A binder for this site on a bacterial acylphosphatase faces a mixed chemical problem. The surface is mostly helix, edged by loops, and its oily side chains lie among acids, serines and an arginine. Covering the oily parts releases water, but any polar group covered along with them needs a new partner.

The target sequence is: MIELRATITGKVQGVRFRDYVQASASELGLFGYVKNQSDGSVFVLAQGEPEVLKSLVEYLHEGSSLSQVEGVAVEWGTASVTYDDFSLLQ

The starting binder, an antibody Fv, is: VH: EVQLVQSGAEVKKPGSSVKVSCKASGGNFRREFISWVRQAPGQGLEWMGAILPIHDITNYAQKFQGRVTITADESTSTAYMELSSLRSEDTAVYYCARKENGKIYIDYWGQGTLVTVSS VL: NFMLTQPHSVSESPGKTVTISCTRSSGKIEDHLLQWYQQRPGSAPTTVIYEYDQLPSGVPDRFSGSIDSSSNSASLTISGLKTEDEADYYCQSWDDTGKYKIFGGGTKLTVL

The predicted pose of the binder on its target:
């Protein structure tokens, strides 16, 4: 199981960005979660096939209609804890 | 702007299959899900499934799992929906629909294809 | 029964305001993005509201959307009704997994 961890910077909180990520990742059949970080960034953990995860990264760069994405920092790894849905965390 | 043009109406016998095409222009064909939605006469909209062309990712509604096959040809920007083992209750208008791009949930719809299943 | 429940029909006079409800039976309304489509007789559906309350370019601002967490529902509101608003209206969201699209049963709006 491949795991992607991404930190998204820019105008990405208060713009329905987490909703956009949850919808996109769920439709792709990915598992994991998205949450706001205290520094104003958004964190994404996603698990699935590498090709599908790369599609999610492209969606993260596009962002929601109200967002302005300035950067997407990505780390790849292997899952130690597996998820069975894609959650929006508060 | 995205435009979706579908193949023409079809008349089919029970037990046969139908394959409807949906040619897209505009937008990014390979990177957006293309959904298929049907509407029986006088009835509501019913989602059948979708394909993401770049990775051939398909999502099928449980009701149609095993009878529906959705495919895409990136070289022609055309999606296809094939429904097998047709019954009279499969008589409907079949639509394809797609977002213009990945960040705005506004679908553009094809004109619809009437499929009539009668003996 | 539908996961998204709409009234079968509503009617109202020109110039008045109508509200069409869409109630979710499983999961939370706010966890799954919701759209509203208009379908005029003989035509394909078109989006009139996306992402709960956003208005597409070209749709009159007398169309509006909202959600209510306490009733687990979304609403489409059309003010200043015109005869051209006579159509079927569908809400659309995703199932609890977020993988499969779902539609409400549809509401026929009659403008008398």

Every structure and binding outcome here is computed, and none is measured. Binder residues carry HC for the heavy chain or LC for the light chain, and all others belong to the target. Numbering runs sequentially along each chain, not by an antibody scheme. Each mutant is built on and compared with the reference, the best design so far.

Q: HC I54 in CDR-H2 grazes target S55, and LC K99 in CDR-L3 grazes S26 and E27. Does predicted binding rise after HC I54Y with LC K99S?

A: No, it is predicted to fall sharply. The mutant cannot be placed on the target with confidence, so its contacts offer no explanation, and neither swap can be blamed alone. The starting design remains the reference.

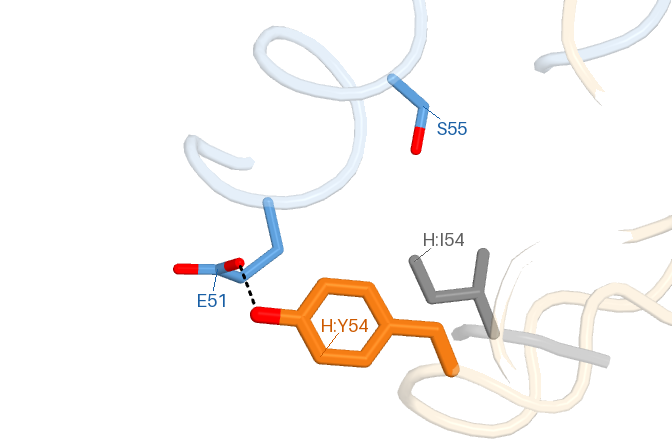
HC I54Y, with the old side chain in gray, the new one in orange, and target E51 and S55 in blue. The close-ups each come from a single predicted structure, whose polar contacts are dashed; the text counts only contacts that most of the models share.

Q: HC Y105 in CDR-H3 lightly contacts target Y20, A23 and S24, while LC D53 in CDR-L2 forms a salt bridge with R16. What's the verdict on HC Y105W with LC D53R?

A: Unfavourable, with weaker predicted binding, so both are dropped. HC W105 rests against A23 and E27, and a few contacts form elsewhere. However, LC R53 finds no lasting partner, and LC E51 loses its backbone hydrogen bond to R16. Putting a positive charge where an acid paired with arginine plausibly outweighs the gains, though the swaps are not tested apart.

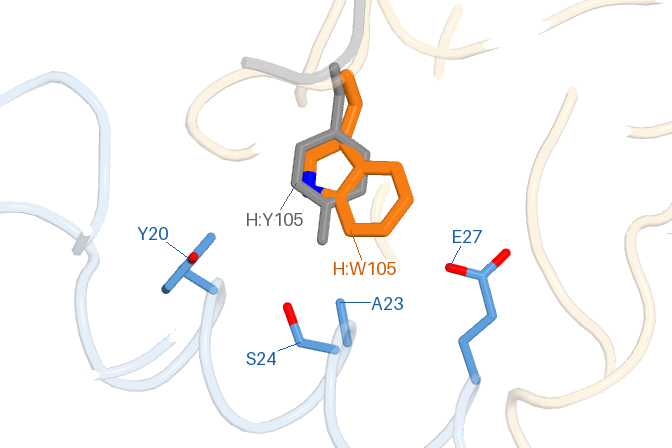
HC Y105W beside target Y20, A23, S24 and E27.

Q: HC N101 in CDR-H3 has no stable target contact, and LC Y52 in CDR-L2 lies against R16. What do HC N101F and LC Y52E together do to binding?

A: They enhance predicted binding, and this mutant becomes the reference. HC F101 packs against helical E58 and Y59. LC E52 adds a salt bridge to R16, although it sits near the like-charged D19. Hydrogen bonds from HC H55 to the target E51 backbone and from LC E51 to R16 disappear. The added nonpolar cover, the charge pair or both may account for the gain.

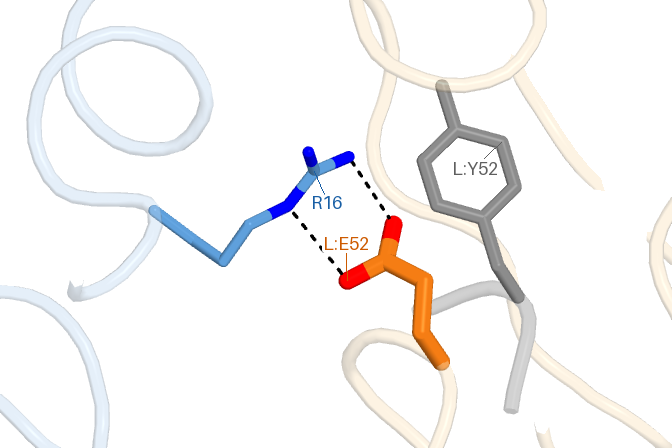
LC Y52E beside target R16.

Q: HC I57 in CDR-H2 touches target L28 and V52, and HC F101 touches E58 and Y59. Would you expect HC I57V with HC F101L to destabilise the complex?

A: No, predicted stability stays about the same, and the reference stands. HC V57 keeps only L28 and HC L101 only Y59, while LC Q54 reaches S65 and LC D96 gains a backbone hydrogen bond to Q22. Smaller hydrophobic side chains seem adequate, perhaps helped by those new contacts.

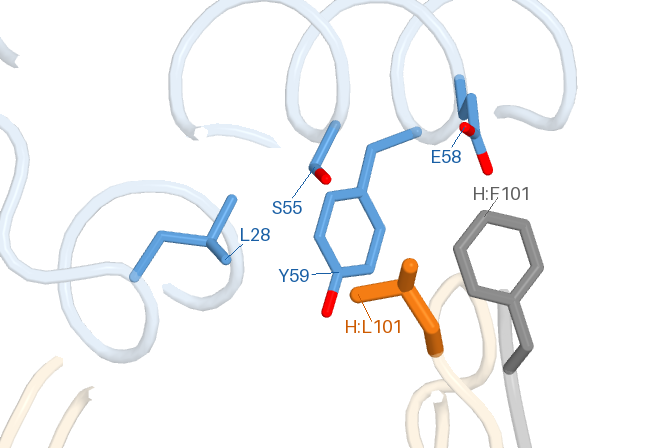
HC F101L with target L28, S55, E58 and Y59.

Q: Neither HC I106 in CDR-H3 nor LC P56 in CDR-L2 holds a steady contact with the target. Suppose HC I106F and LC P56F are swapped in. Would that be an upgrade for binding?

A: Yes, a predicted upgrade, and both join the reference. Neither phenylalanine makes a steady target contact. Elsewhere, HC F101 now reaches S55, and LC E52 is no longer close to D19. An indirect effect on loop shape is possible, but direct contacts do not explain the result.

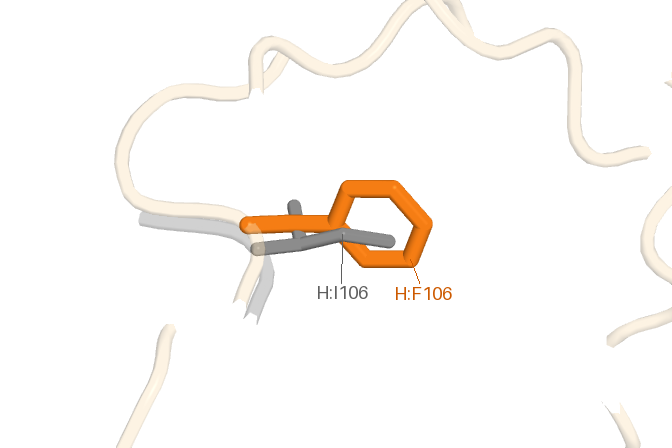
HC I106F, with no target residue near enough to draw.

Q: HC G102 in CDR-H3 makes a backbone hydrogen bond to target Y20. Does predicted binding rise after HC G102L?

A: No, it stays flat in the prediction, so glycine remains. Leucine preserves the bond and leans on E58, Y59 and E62, while LC Q54 picks up S65. There is apparently room for a side chain, but shielding two acids from water may cancel the benefit of filling it.

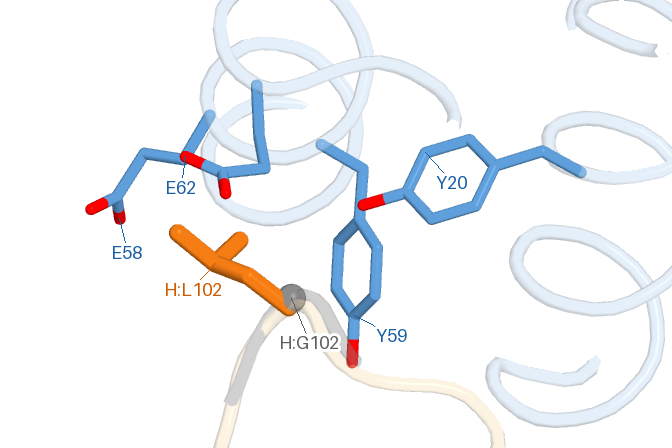
HC G102L among target Y20, E58, Y59 and E62.

Q: LC G98 in CDR-L3 only brushes target Q22, A23 and S26. What's the verdict on LC G98V?

A: Neutral. Computed binding is essentially unchanged, and the swap is left out. Valine fits against Q22 and A23 and makes a backbone hydrogen bond to S26, and LC D31 no longer sits near the like-charged D19. These changes look helpful, so the contacts leave the flat outcome unexplained.

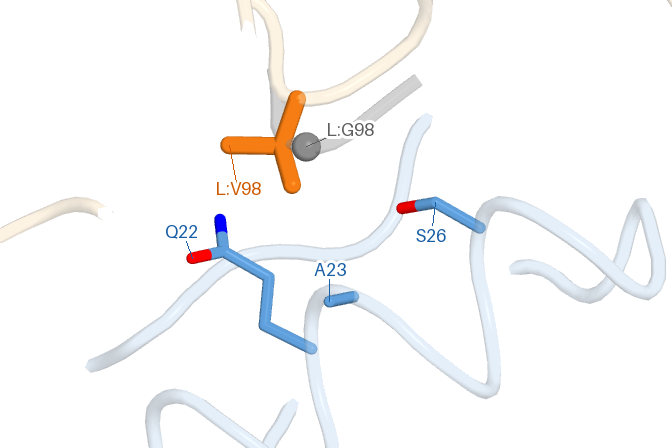
LC G98V beside target Q22, A23 and S26.

Q: LC H32 in CDR-L1 has a backbone hydrogen bond to target R16, and LC E52 has a salt bridge to it. What do LC H32Y and LC E52Y do to binding?

A: They leave predicted binding about the same, and neither is kept. LC Y32 has no lasting contact, LC Y52 lies against R16, and LC E30 loses its backbone bond to that arginine. In exchange, R16 gains a backbone bond with LC E51 and a salt bridge with LC D53. Neighbouring residues seem able to cover for one another here.

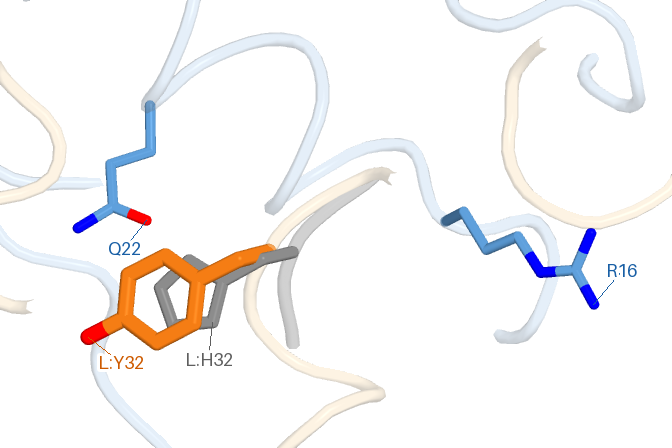
LC H32Y with target R16 and Q22.

Q: LC Y50, a framework residue, makes only glancing contact with target S65. Would you expect LC Y50Q to destabilise the complex?

A: No, modelled stability holds level, and the reference is unchanged. Glutamine hydrogen-bonds to S65, while LC E52 comes close to D19 again. The new bond may merely replace one to water, or be offset by repulsion between the acids.

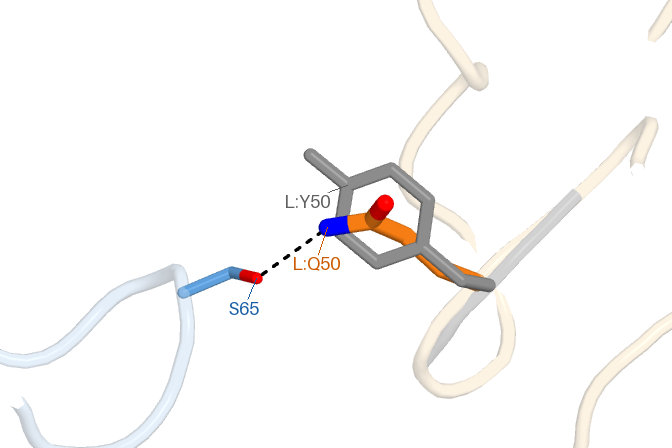
LC Y50Q beside target S65.

Q: HC R31 in CDR-H1 forms a salt bridge with target E58, as LC E52 does with R16. Would swapping in HC R31K and LC E52D be an upgrade for binding?

A: No, the prediction is more of a wash, and neither is carried forward. Both salt bridges survive, suggesting that these pairings depend more on charge than on exact side-chain length.

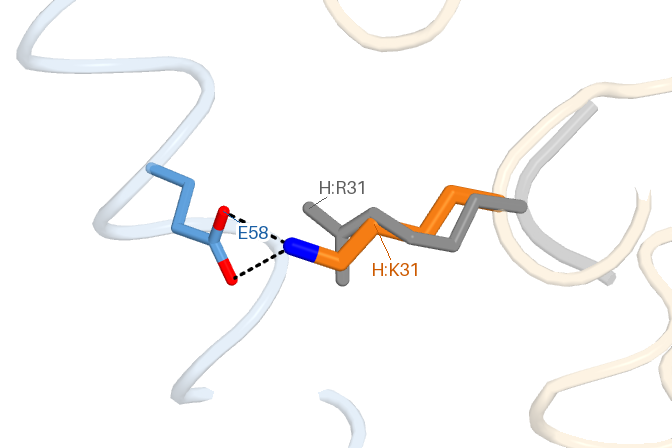
HC R31K beside target E58.

Q: LC E51 in CDR-L2 sits against target S64 and S65, hydrogen-bonding to both the backbone and side chain of S65. Does predicted binding rise after LC E51L?

A: No, it is predicted to fall, so glutamate stays. Leucine contacts R16 and L66 instead, and its side chain cannot accept hydrogen bonds. HC G102 also loses its bond to Y20, and LC L33 loses contact with R16. The glutamate probably anchors this serine loop and helps seat the surrounding interface.

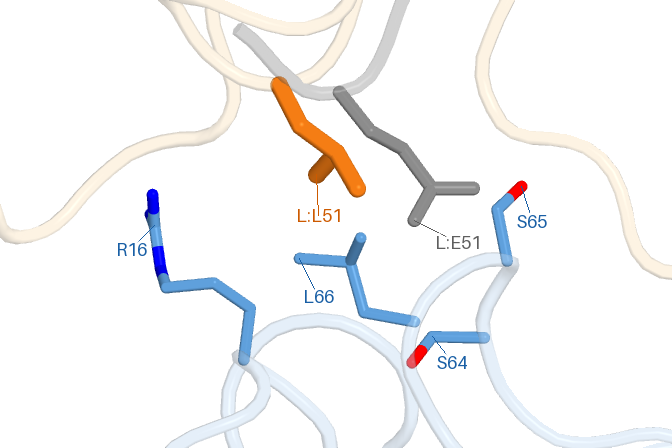
LC E51L among target R16, S64, S65 and L66.

Q: LC Q54 in CDR-L2 skims target S65 and L66, and LC T97 in CDR-L3 makes a backbone hydrogen bond to S26. What's the verdict on LC Q54T with LC T97Q?

A: Neutral. Predicted binding is much the same, so the reference holds. LC T54 hydrogen-bonds to S65, while LC Q97 only grazes Q22, S26 and F86, and LC G98 takes over the bond to S26. LC E52 packs against R16 but also nears D19. The gains and losses plausibly balance.

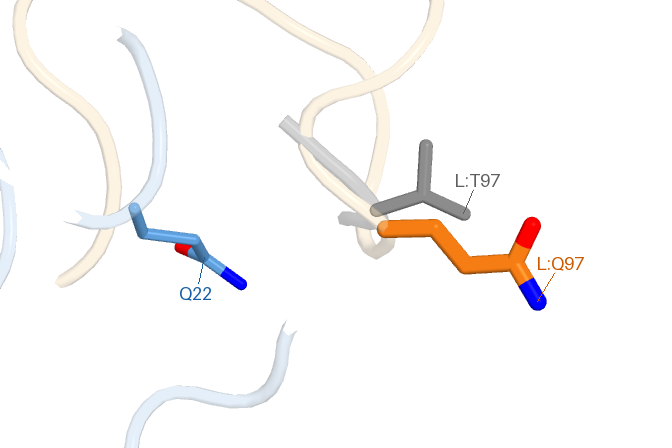
LC T97Q beside target Q22.

Q: HC K99 in CDR-H3 forms a salt bridge with target E27. What does HC K99Q do to binding?

A: It enhances predicted binding and enters the reference. Glutamine hydrogen-bonds to E27, which in this mutant also has a salt bridge with LC K101 and lies against HC F33. A neutral donor may satisfy this partly covered acid without the cost of stripping water from a second lysine.

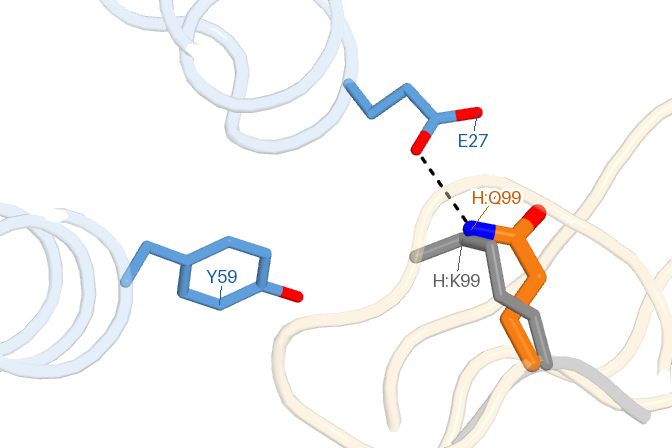
HC K99Q with target E27 and Y59.

Q: HC I57 rests on target L28 and V52, and HC G102 bonds through its backbone to Y20. Would you expect HC I57L with HC G102T to destabilise the complex?

A: No, stability is expected to stay about the same, and neither swap is adopted. HC L57 retains L28 but loses V52. HC T102 keeps the Y20 bond and adds contact with Y59 and E62. As with leucine at that position, the backbone bond seems to matter more than added bulk.

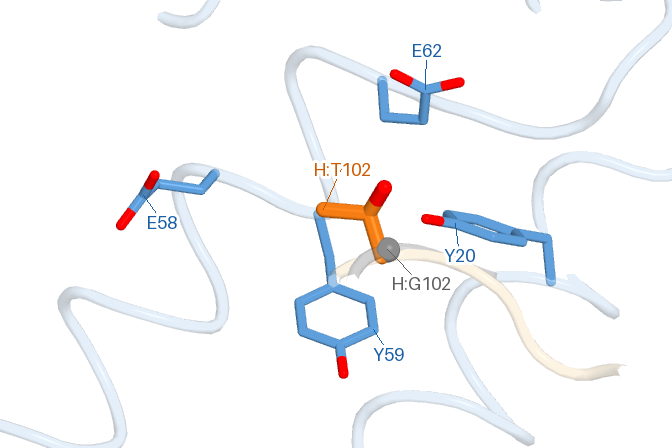
HC G102T among target Y20, E58, Y59 and E62.

Q: LC E30 in CDR-L1 makes a backbone hydrogen bond to target R16, and LC Y50 just reaches S65. Suppose LC E30N and LC Y50V are swapped in. Would that be an upgrade?

A: No, predicted binding hardly moves, and the reference stays. LC N30 keeps the backbone bond, which needs no acidic side chain. LC V50 has no steady contact, but the tyrosine probably offers little to lose.

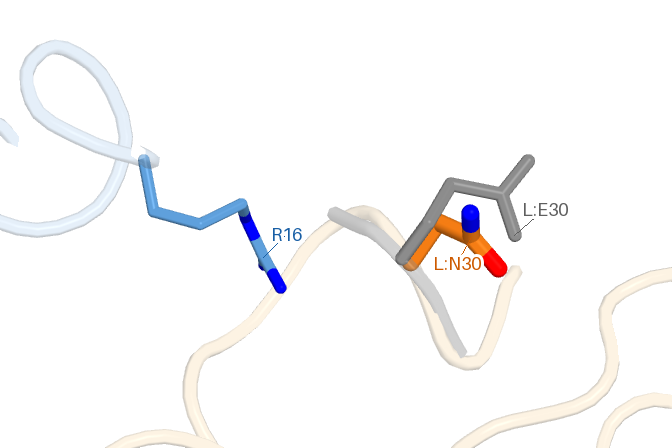
LC E30N beside target R16.

Q: In the current reference, LC H32 makes only faint contact with target R16, D19 and Q22. Does predicted binding rise after LC H32Y alone?

A: No, it is predicted to stay flat, and histidine is retained. Tyrosine merely brushes D19, and LC E52 moves near that same acid. Neither ring appears to contribute much to the interface.

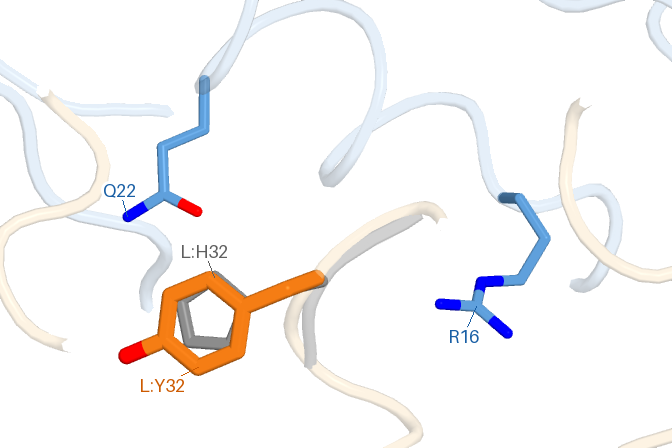
LC H32Y near target R16 and Q22.

The best design overall carries HC K99Q, HC N101F, HC I106F, LC Y52E and LC P56F. It is predicted to bind far better than the start, with a confidently modelled interface.

Its sequence is: VH: EVQLVQSGAEVKKPGSSVKVSCKASGGNFRREFISWVRQAPGQGLEWMGAILPIHDITNYAQKFQGRVTITADESTSTAYMELSSLRSEDTAVYYCARQEFGKIYFDYWGQGTLVTVSS VL: NFMLTQPHSVSESPGKTVTISCTRSSGKIEDHLLQWYQQRPGSAPTTVIYEEDQLFSGVPDRFSGSIDSSSNSASLTISGLKTEDEADYYCQSWDDTGKYKIFGGGTKLTVL

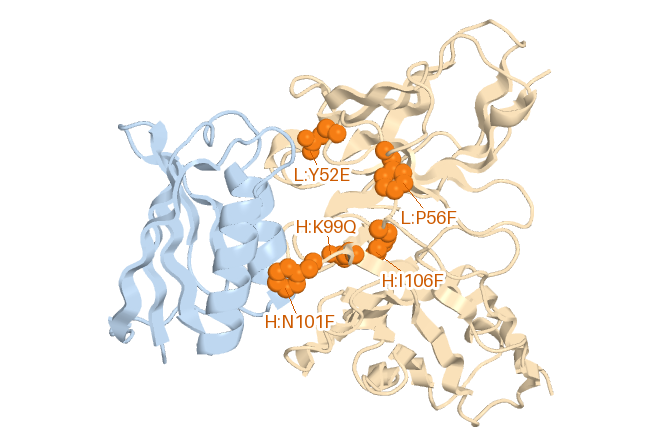
The whole final complex, with the target pale blue, the binder pale orange and side chains that differ from the start as orange spheres.

For this target, the predictions favour hydrophobic cover on the helices: HC F33 and HC I57 on L28, HC F101 on Y59, HC I104 and LC L33 on Y20, and LC W94 on A23. Similar nonpolar side chains are tolerated at HC 57 and HC 101. The phenylalanines at HC 106 and LC 56 are favoured as a pair, apparently indirectly.

Around that cover, the predictions favour matched polar partners: glutamate at LC 51 for S65, glutamine over lysine at HC 99 for E27, and a backbone bond from HC 102 to Y20. Either arginine or lysine at HC 31 serves E58, and R16 can pair with an acid at LC 52 or LC 53.

They argue against leucine at LC 51 and, less certainly because the swaps come in pairs, against HC Y105W with LC D53R and HC I54Y with LC K99S. Extra bulk at HC 102 or LC 98 adds contacts without a predicted gain.